# Side-chain requirements of a nanobody against a staphylococcal DUF2922 protein

A binder that covers nonpolar surface must also accommodate the charges and backbone groups beside it, which give up water when buried. The target here, a DUF2922 domain-containing protein from Staphylococcus, poses this problem where a helix, strands and loops meet.

Target sequence: MSQTLELIFNDAVNKAIKLPLPKIEHFVNESAVKEGMTKIIDLDILRPKSGIPTSIHSAQIIDKSTKLIFEN

Starting nanobody (VHH): QVQLVESGGGMVQPGGSLRLSCAASGFTFPPDFMSWVRRAPGKGPEWVSTINVRSGHTNYADSVKGRFTISRDNAKNTLYLQMNSLKPEDTALYYCAAHGGRTGRTHWGQGTQVTVSS

Modelled complex:
Amino acid sequence: MSQTLELIFNDAVNKAIKLPLPKIEHFVNESAVKEGMTKIIDLDILRPKSGIPTSIHSAQIIDKSTKLIFEN
Amino acid sequence: QVQLVESGGGMVQPGGSLRLSCAASGFTFPPDFMSWVRRAPGKGPEWVSTINVRSGHTNYADSVKGRFTISRDNAKNTLYLQMNSLKPEDTALYYCAAHGGRTGRTHWGQGTQVTVSS
């Protein structure tokens, strides 16, 4: 089982910028996630191809499980 | 409530200059970022420039770097865009935007027309 925290930001023209944080191991708190996302955009360190993030939009946990059926 | 009013648009020849203003009012909290976004005829919105209100850090689209300068007067809550070396492809309706970084809320002005033609 692998959990990824996906942070979703908006740029200045309301396009989504996604930042995946793979292999999270503990419970995430909404307030802490929002604060962290706010600090990320304020540091001005994200440089996606089409713009810069100007606001937080959402965050989600993507929970995938894999069952190996076969391996030689 | 929240109002953003752009001004300073007009018609100029190629190579000319214009300075746009955006007067902001009605905010309960200051915005975290302010941007200029333009819309050319028949085109979708194109990001031009953004300023971080707190730090003053600026970012520009590649198409305007070195020609345009974004600035803000914090005391007057007014955003500016100095546009130099204007080209016909800069012709557009220019919008001011204010972004609540934490709230996710964006406010838009009604736009000011810039026309660059011979």
């Amino acid at each position: 089982m692998s959990q990824t925290l996906e942070l979703i930001f908006n740029d200045a023209v309301n396009k989504a910028i996604k930042l995946p944080l793979p292999k999270i191991e503990h419970f995430v708190n909404e307030s802490a996630v929002k604060e962290g996302m706010t600090k990320i955009i304020d540091l001005d360190i994200l440089r996606p191809k089409s713009g810069i993030p100007t606001s937080i939009h959402s965050a989600q946990i993507i929970d995938k499980s894999t069952k190996l059926i076969f391996e030689n | 409530q929240v109002q953003l009013v752009e001004s300073g648009g007009g018609m100029v020849q190629p190579g000319g200059s214009l300075r746009l203003s955006c007067a902001a009012s009605g905010f309960t909290f200051p915005p975290d970022f302010m941007s200029w976004v333009r819309r050319a005829p028949g085109k979708g919105p194109e990001w031009v420039s953004t300023i971080n209100v707190r730090s003053g850090h600026t970012n520009y689209a590649d198409s305007v770097k070195g020609r345009f300068t974004i600035s803000r007067d914090n005391a007057k809550n007014t955003l500016y865009l100095q546009m130099n070396s204007l080209k016909p492809e800069d012709t557009a309706l220019y919008y001011c935007a204010a972004h609540g970084g934490r709230t996710g809320r964006t406010h838009w002005g009604q736009g000011t027309q810039v026309t660059v033609s011979s």

Numbering is sequential along each chain, not by an antibody scheme. All structures and binding outcomes below are computed rather than measured.

In the starting binder, framework residues V37 and W47 cover target A12, V13, G51 and I52. CDR1 meets target I41 and T54, CDR2 faces target D42 and D44, and CDR3 runs beside the target strand from T54 to I56. This design is the first running best.

## F33S and G104N

Binder F33 rests against target I41 and T54, while G104 in CDR3 grazes target S55 and I56. The pair of mutations is predicted to be unfavorable for binding and is not kept. The mutant cannot be placed reliably on the target. Loss of the aromatic ring's nonpolar contact is a plausible cause, although neither mutation is tested alone.

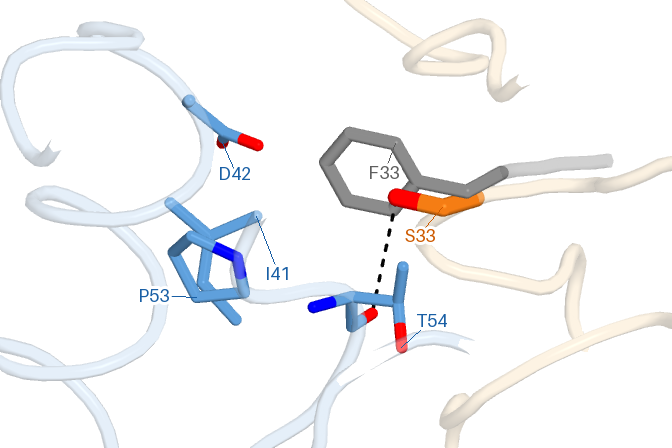
F33S, with the old side chain in gray, the new one in orange, and target I41, D42, P53 and T54 in blue. In every panel, a dashed line is a polar contact in that particular model; the discussion ignores those that don't recur across predictions.

## H99S and R102L

In CDR3, H99 lies against target A12 and T54, and R102 skims target S31, K34, E35, T38 and I56. Per the model, these mutations probably lower affinity sharply, so the starting design stands. No dependable pose emerges. Serine may leave a gap and leucine removes a charge, but their effects cannot be separated.

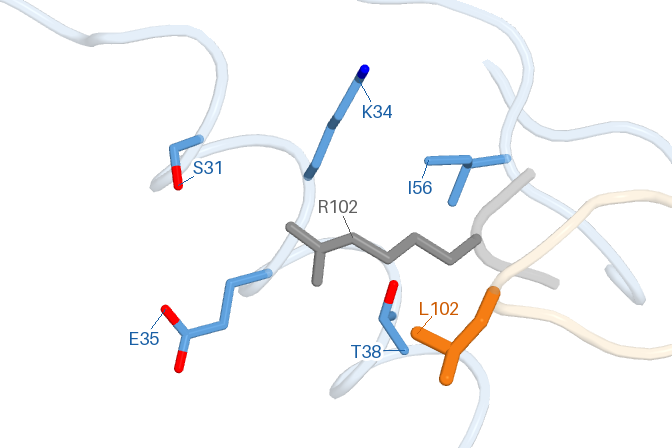
R102L beside target S31, K34, E35, T38 and I56.

## R102I

The same lightly engaged arginine now changes alone. R102I is predicted to render the binder far less potent at binding the target, and is discarded. The binding geometry is uncertain, and arginine's faint contacts do not explain so large an effect. A β-branched side chain may suit this loop poorly.

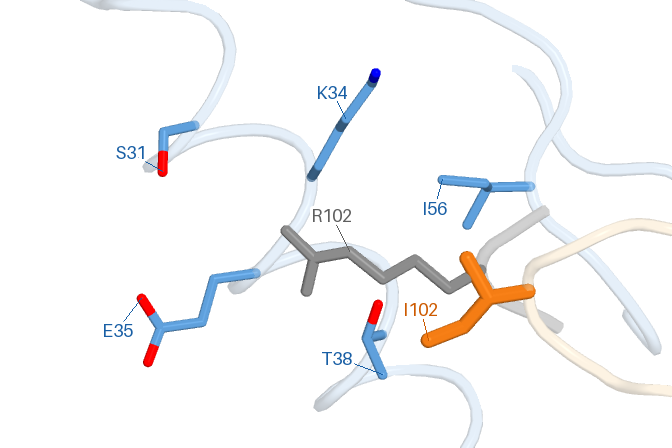
R102I with target S31, K34, E35, T38 and I56.

## R54L

R54 in CDR2 forms a salt bridge with target D42. With leucine there, predicted binding deteriorates greatly versus the running best, which is retained. No well-defined complex is obtained. Leucine cannot pair with a carboxylate, so the mutation probably deprives D42 of its only positive partner in this design.

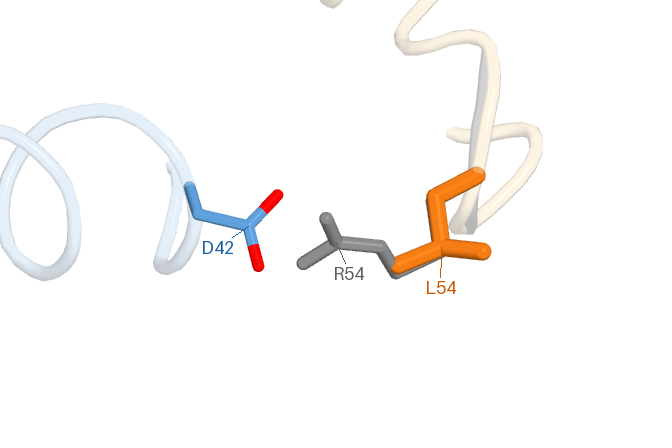
R54L near target D42, with the mutant laid onto the earlier design's pose.

## G101T and R102Y

Binder G101 makes a backbone-to-backbone hydrogen bond with target I56, next to the loosely placed R102. Together the mutations are computed to be favorable, and this mutant becomes the running best.

T101 keeps that bond, adds one to the backbone of target T54, and contacts target T38, I41 and S55. Y102 leans on target K34. Closer packing against the helix probably explains the gain, though neither mutation can be credited alone. Binder N52 and R54 both lose their bonds to target D42, so the R54 salt bridge appears dispensable in this setting.

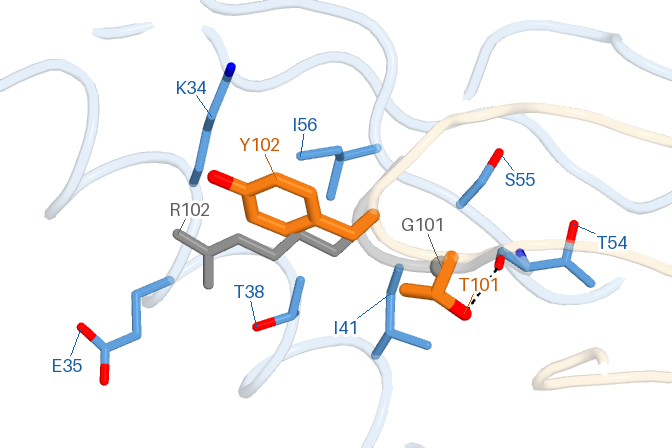
G101T and R102Y among target K34, E35, T38, I41, T54, S55 and I56.

## T101K

Binder T101 sits between the target's helix, at T38 and I41, and the neighboring strand. Per the model, lysine here probably boosts affinity, and it is carried forward. K101 gives up the bond to target T54 but retains the I56 backbone bond and both helix contacts, and it forms a salt bridge with target D42. Binder Y102 also gains contact with I56. Lysine seems suitable because its methylene groups cross nonpolar surface while its amine reaches the acid.

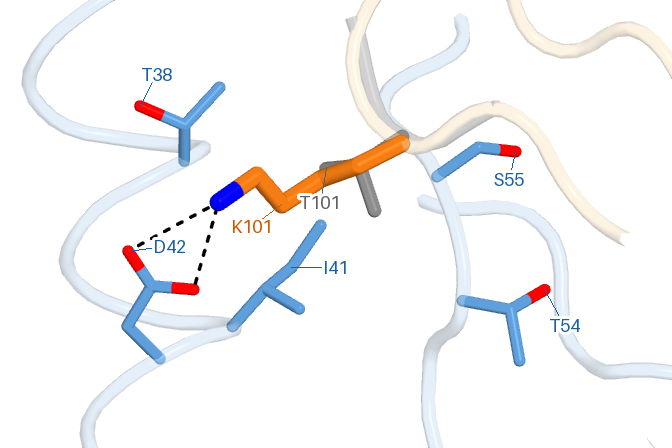
T101K with target T38, I41, D42, T54 and S55.

## K101A

Alanine truncates the lysine that spans target T38, I41 and D42. The mutation is expected to make the binder less potent at binding, so K101 stays. Only the backbone bond to target I56 survives at this position, and binder Y102 loses its I56 contact. Binder R54 regains its salt bridge with D42, which apparently does not make up for these losses.

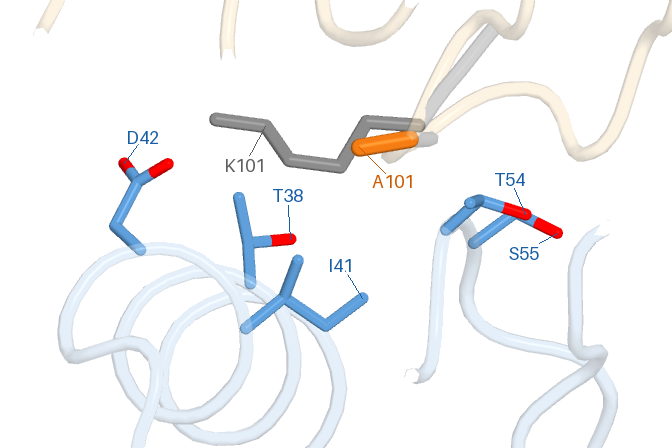
K101A with target T38, I41, D42, T54 and S55.

## G104H and T106Q

Both CDR3 residues are peripheral: G104 brushes target N10, S55 and I56, and T106 brushes target N14. Modelled binding deteriorates versus the running best, and neither mutation is kept. H104 meets the target's H57, while Q106 contacts target N14 and hydrogen-bonds to the backbone of target D11. However, binder K101 no longer sits closely against target T38 and D42, and framework P45 loses target V13. The new contacts may come at the expense of fit elsewhere.

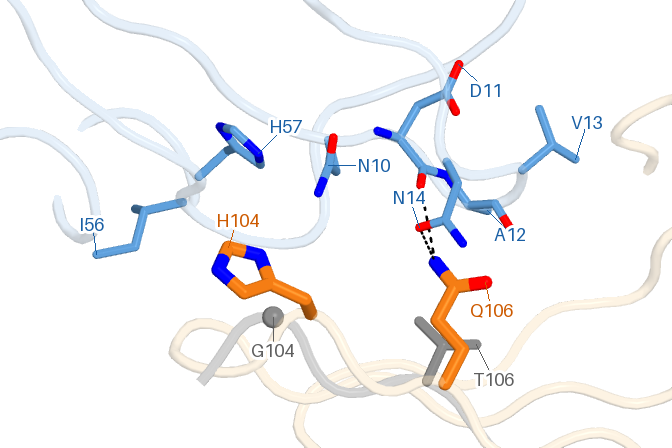
G104H and T106Q near target N10 to N14, I56 and H57.

## K101N

Asparagine replaces the lysine that covers target T38 and I41 and pairs with D42. The prediction is strongly unfavorable, and lysine is retained. The mutant has no trustworthy pose. A short, neutral amide probably supplies neither the nonpolar contact nor the salt bridge, and the cost of burying it may explain why it fares worse than alanine.

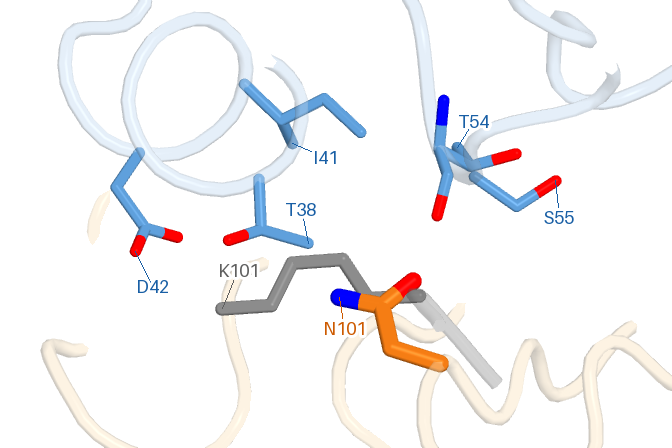
K101N laid onto the earlier design's pose, with target T38, I41, D42, T54 and S55.

## H99P and G100Y

Binder H99 contacts target A12 and T54, whereas G100 scarcely reaches target T54 and S55. According to the model, the pair probably lowers affinity, leaving the running best unchanged. P99 keeps T54 but loses A12, and Y100 adds no substantial contact. The lost contact or proline's constraint on the backbone could be responsible.

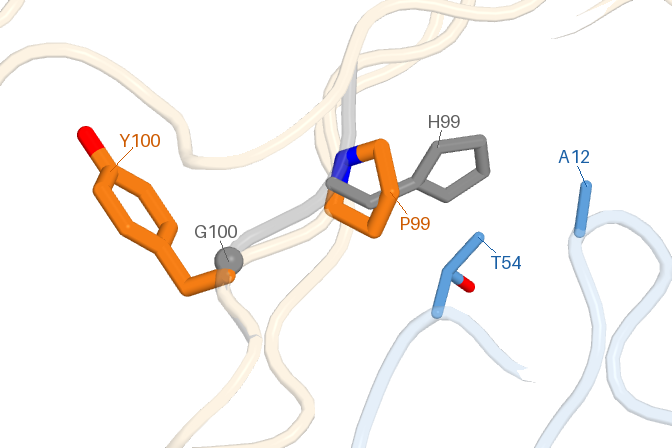
H99P and G100Y beside target A12 and T54.

## Y102W and G104Y

Binder Y102 lies against target K34, T38 and I56, while G104 has only glancing contact with target N10, S55 and I56. These mutations are predicted to render the binder much less potent at binding, and are dropped. W102 adds target E35, and Y104 contacts target I56 and H57, bonding to the latter's backbone. Binder P45 loses target V13. The contacts do not account for so large a decline, although two bulkier rings might strain the loop.

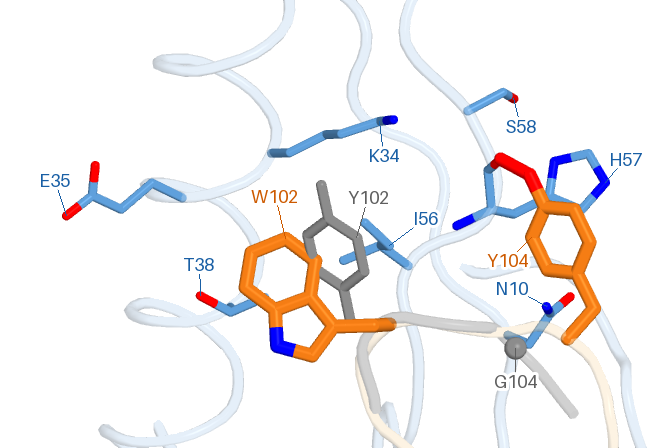
Y102W and G104Y among target N10, K34, E35, T38, I56, H57 and S58.

## H57R and G100Y

The binder's H57, in CDR2, touches and hydrogen-bonds to target D44, and G100 lies at the margin of target T54 and S55. Predicted binding improves over the running best, and both mutations are carried forward.

R57 forms a salt bridge with D44, while Y100 remains marginal. Binder K101 sits less closely against target D42 but keeps its salt bridge, and Y102 loses target I56. Arginine, more reliably charged than histidine, is the likelier source of the gain, but no mutant isolates it.

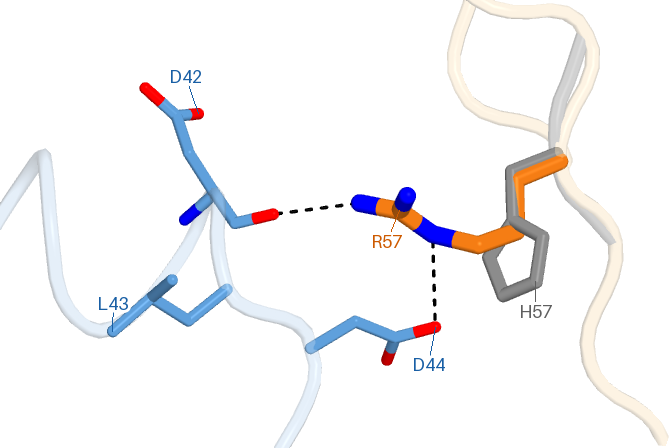
H57R beside target D42, L43 and D44.

## F33W and K101L

Binder F33 and K101 both contact target I41, with F33 also meeting T54 and K101 engaging T38, D42 and I56. Per the model, mutating both probably lowers affinity severely, so neither change is adopted. No reliable complex results. Leucine cannot form the salt bridge, and tryptophan may crowd the shared surface; either could contribute.

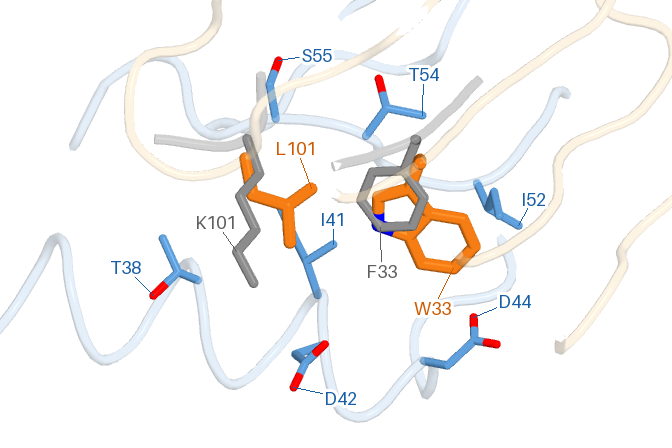
K101L and F33W with target T38, I41, D42, D44, I52, T54 and S55.

## S35P and R57Y

S35 in CDR1 just reaches target A12, and binder R57 pairs with target D44. The mutations are expected to leave the binder far less potent at binding, and the running best stands. The mutant's placement is unresolved. Tyrosine removes the charge facing D44, while proline may disturb the nanobody's own backbone hydrogen bonding.

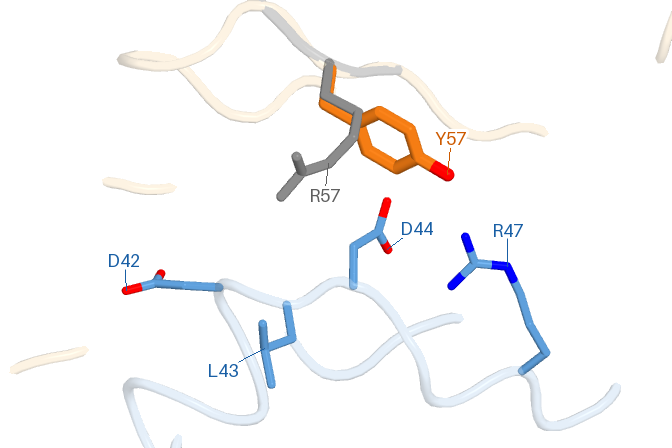
R57Y laid onto the earlier design's pose, with target D42, L43, D44 and R47.

## R57W and G104T

This mutant replaces the arginine paired with target D44 and the glycine bordering target N10, S55 and I56. Computed binding deteriorates steeply versus the running best, and both mutations are set aside. W57 finds no stable contact. T104 meets target H57, Y102 regains target I56 and T106 bonds to target N14, but K101 loses target T38 and Y102 loses target K34. The missing salt bridge and looser hold on the helix probably outweigh the additions.

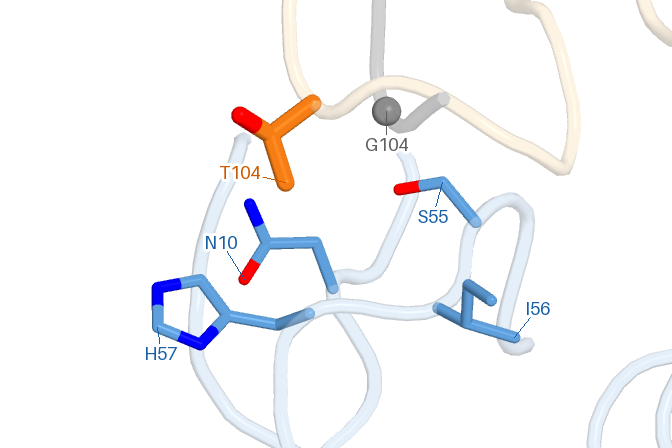
G104T near target N10, S55, I56 and H57.

## F33Y and Y100K

Binder F33 covers target I41 and T54, and Y100 only skirts target T54 and S55. The combination is predicted to be unfavorable and is not retained. Y33 preserves the ring's contacts and hydrogen-bonds to target D42, while K100 hardly engages the target. Binder K101 gains close contact with D42 but loses I41, suggesting that the added hydroxyl may displace it. An effect of the new charge at position 100 cannot be excluded.

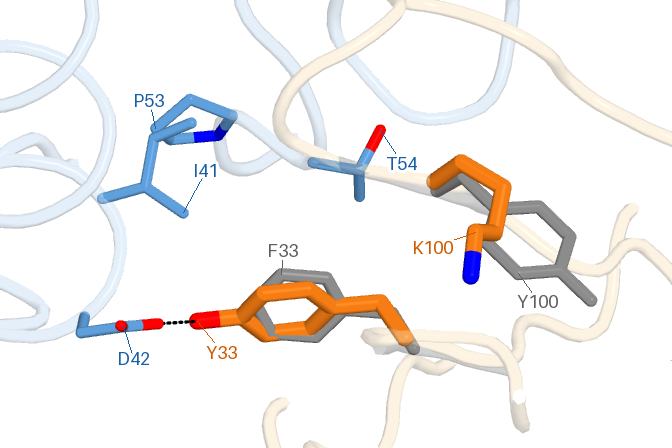
F33Y and Y100K with target I41, D42, P53 and T54.

## The resulting design

The best design overall carries H57R, G100Y, G101K and R102Y relative to the start, and is predicted to bind far better. Its interface is modelled with moderate confidence.

Final sequence: QVQLVESGGGMVQPGGSLRLSCAASGFTFPPDFMSWVRRAPGKGPEWVSTINVRSGRTNYADSVKGRFTISRDNAKNTLYLQMNSLKPEDTALYYCAAHYKYTGRTHWGQGTQVTVSS

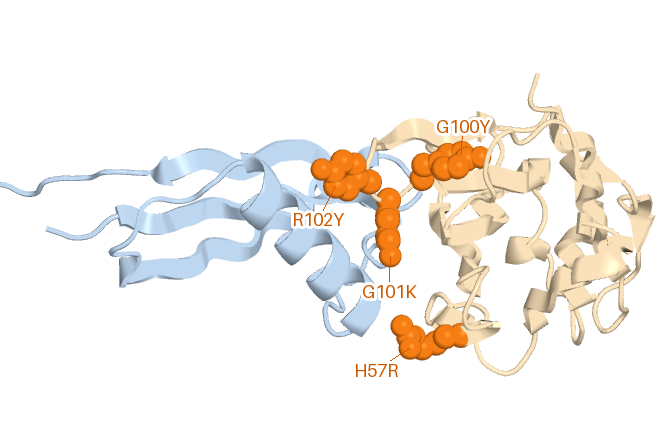
The whole final complex, with the target in pale blue, the binder in pale orange and the side chains that differ from the start as orange spheres.

## What the target asks of a binder

The predictions favor a largely nonpolar contact surface flanked by positive partners for the target's aspartates. Binder V37, P45, W47 and T50 cover the target loops at A12, V13, G51 and I52, while F33 and H99 converge on target T54. The clearest preference is for lysine at binder position 101, which crosses target T38 and I41, pairs with D42 and keeps the backbone bond to I56. Arginine at 57, joining binder N59 at target D44, and tyrosine at 102, against target K34 and T38, are also favored, though each enters alongside another mutation.

The predictions disfavor short or neutral replacements for K101, and, in the starting design, leucine at 54 or isoleucine at 102. Paired mutations also argue for caution in replacing F33 or H99, placing tyrosine or tryptophan at 57, or enlarging G104. Added contacts at the rim do not improve predicted binding in these mutants, where they come with the loss of established contacts elsewhere.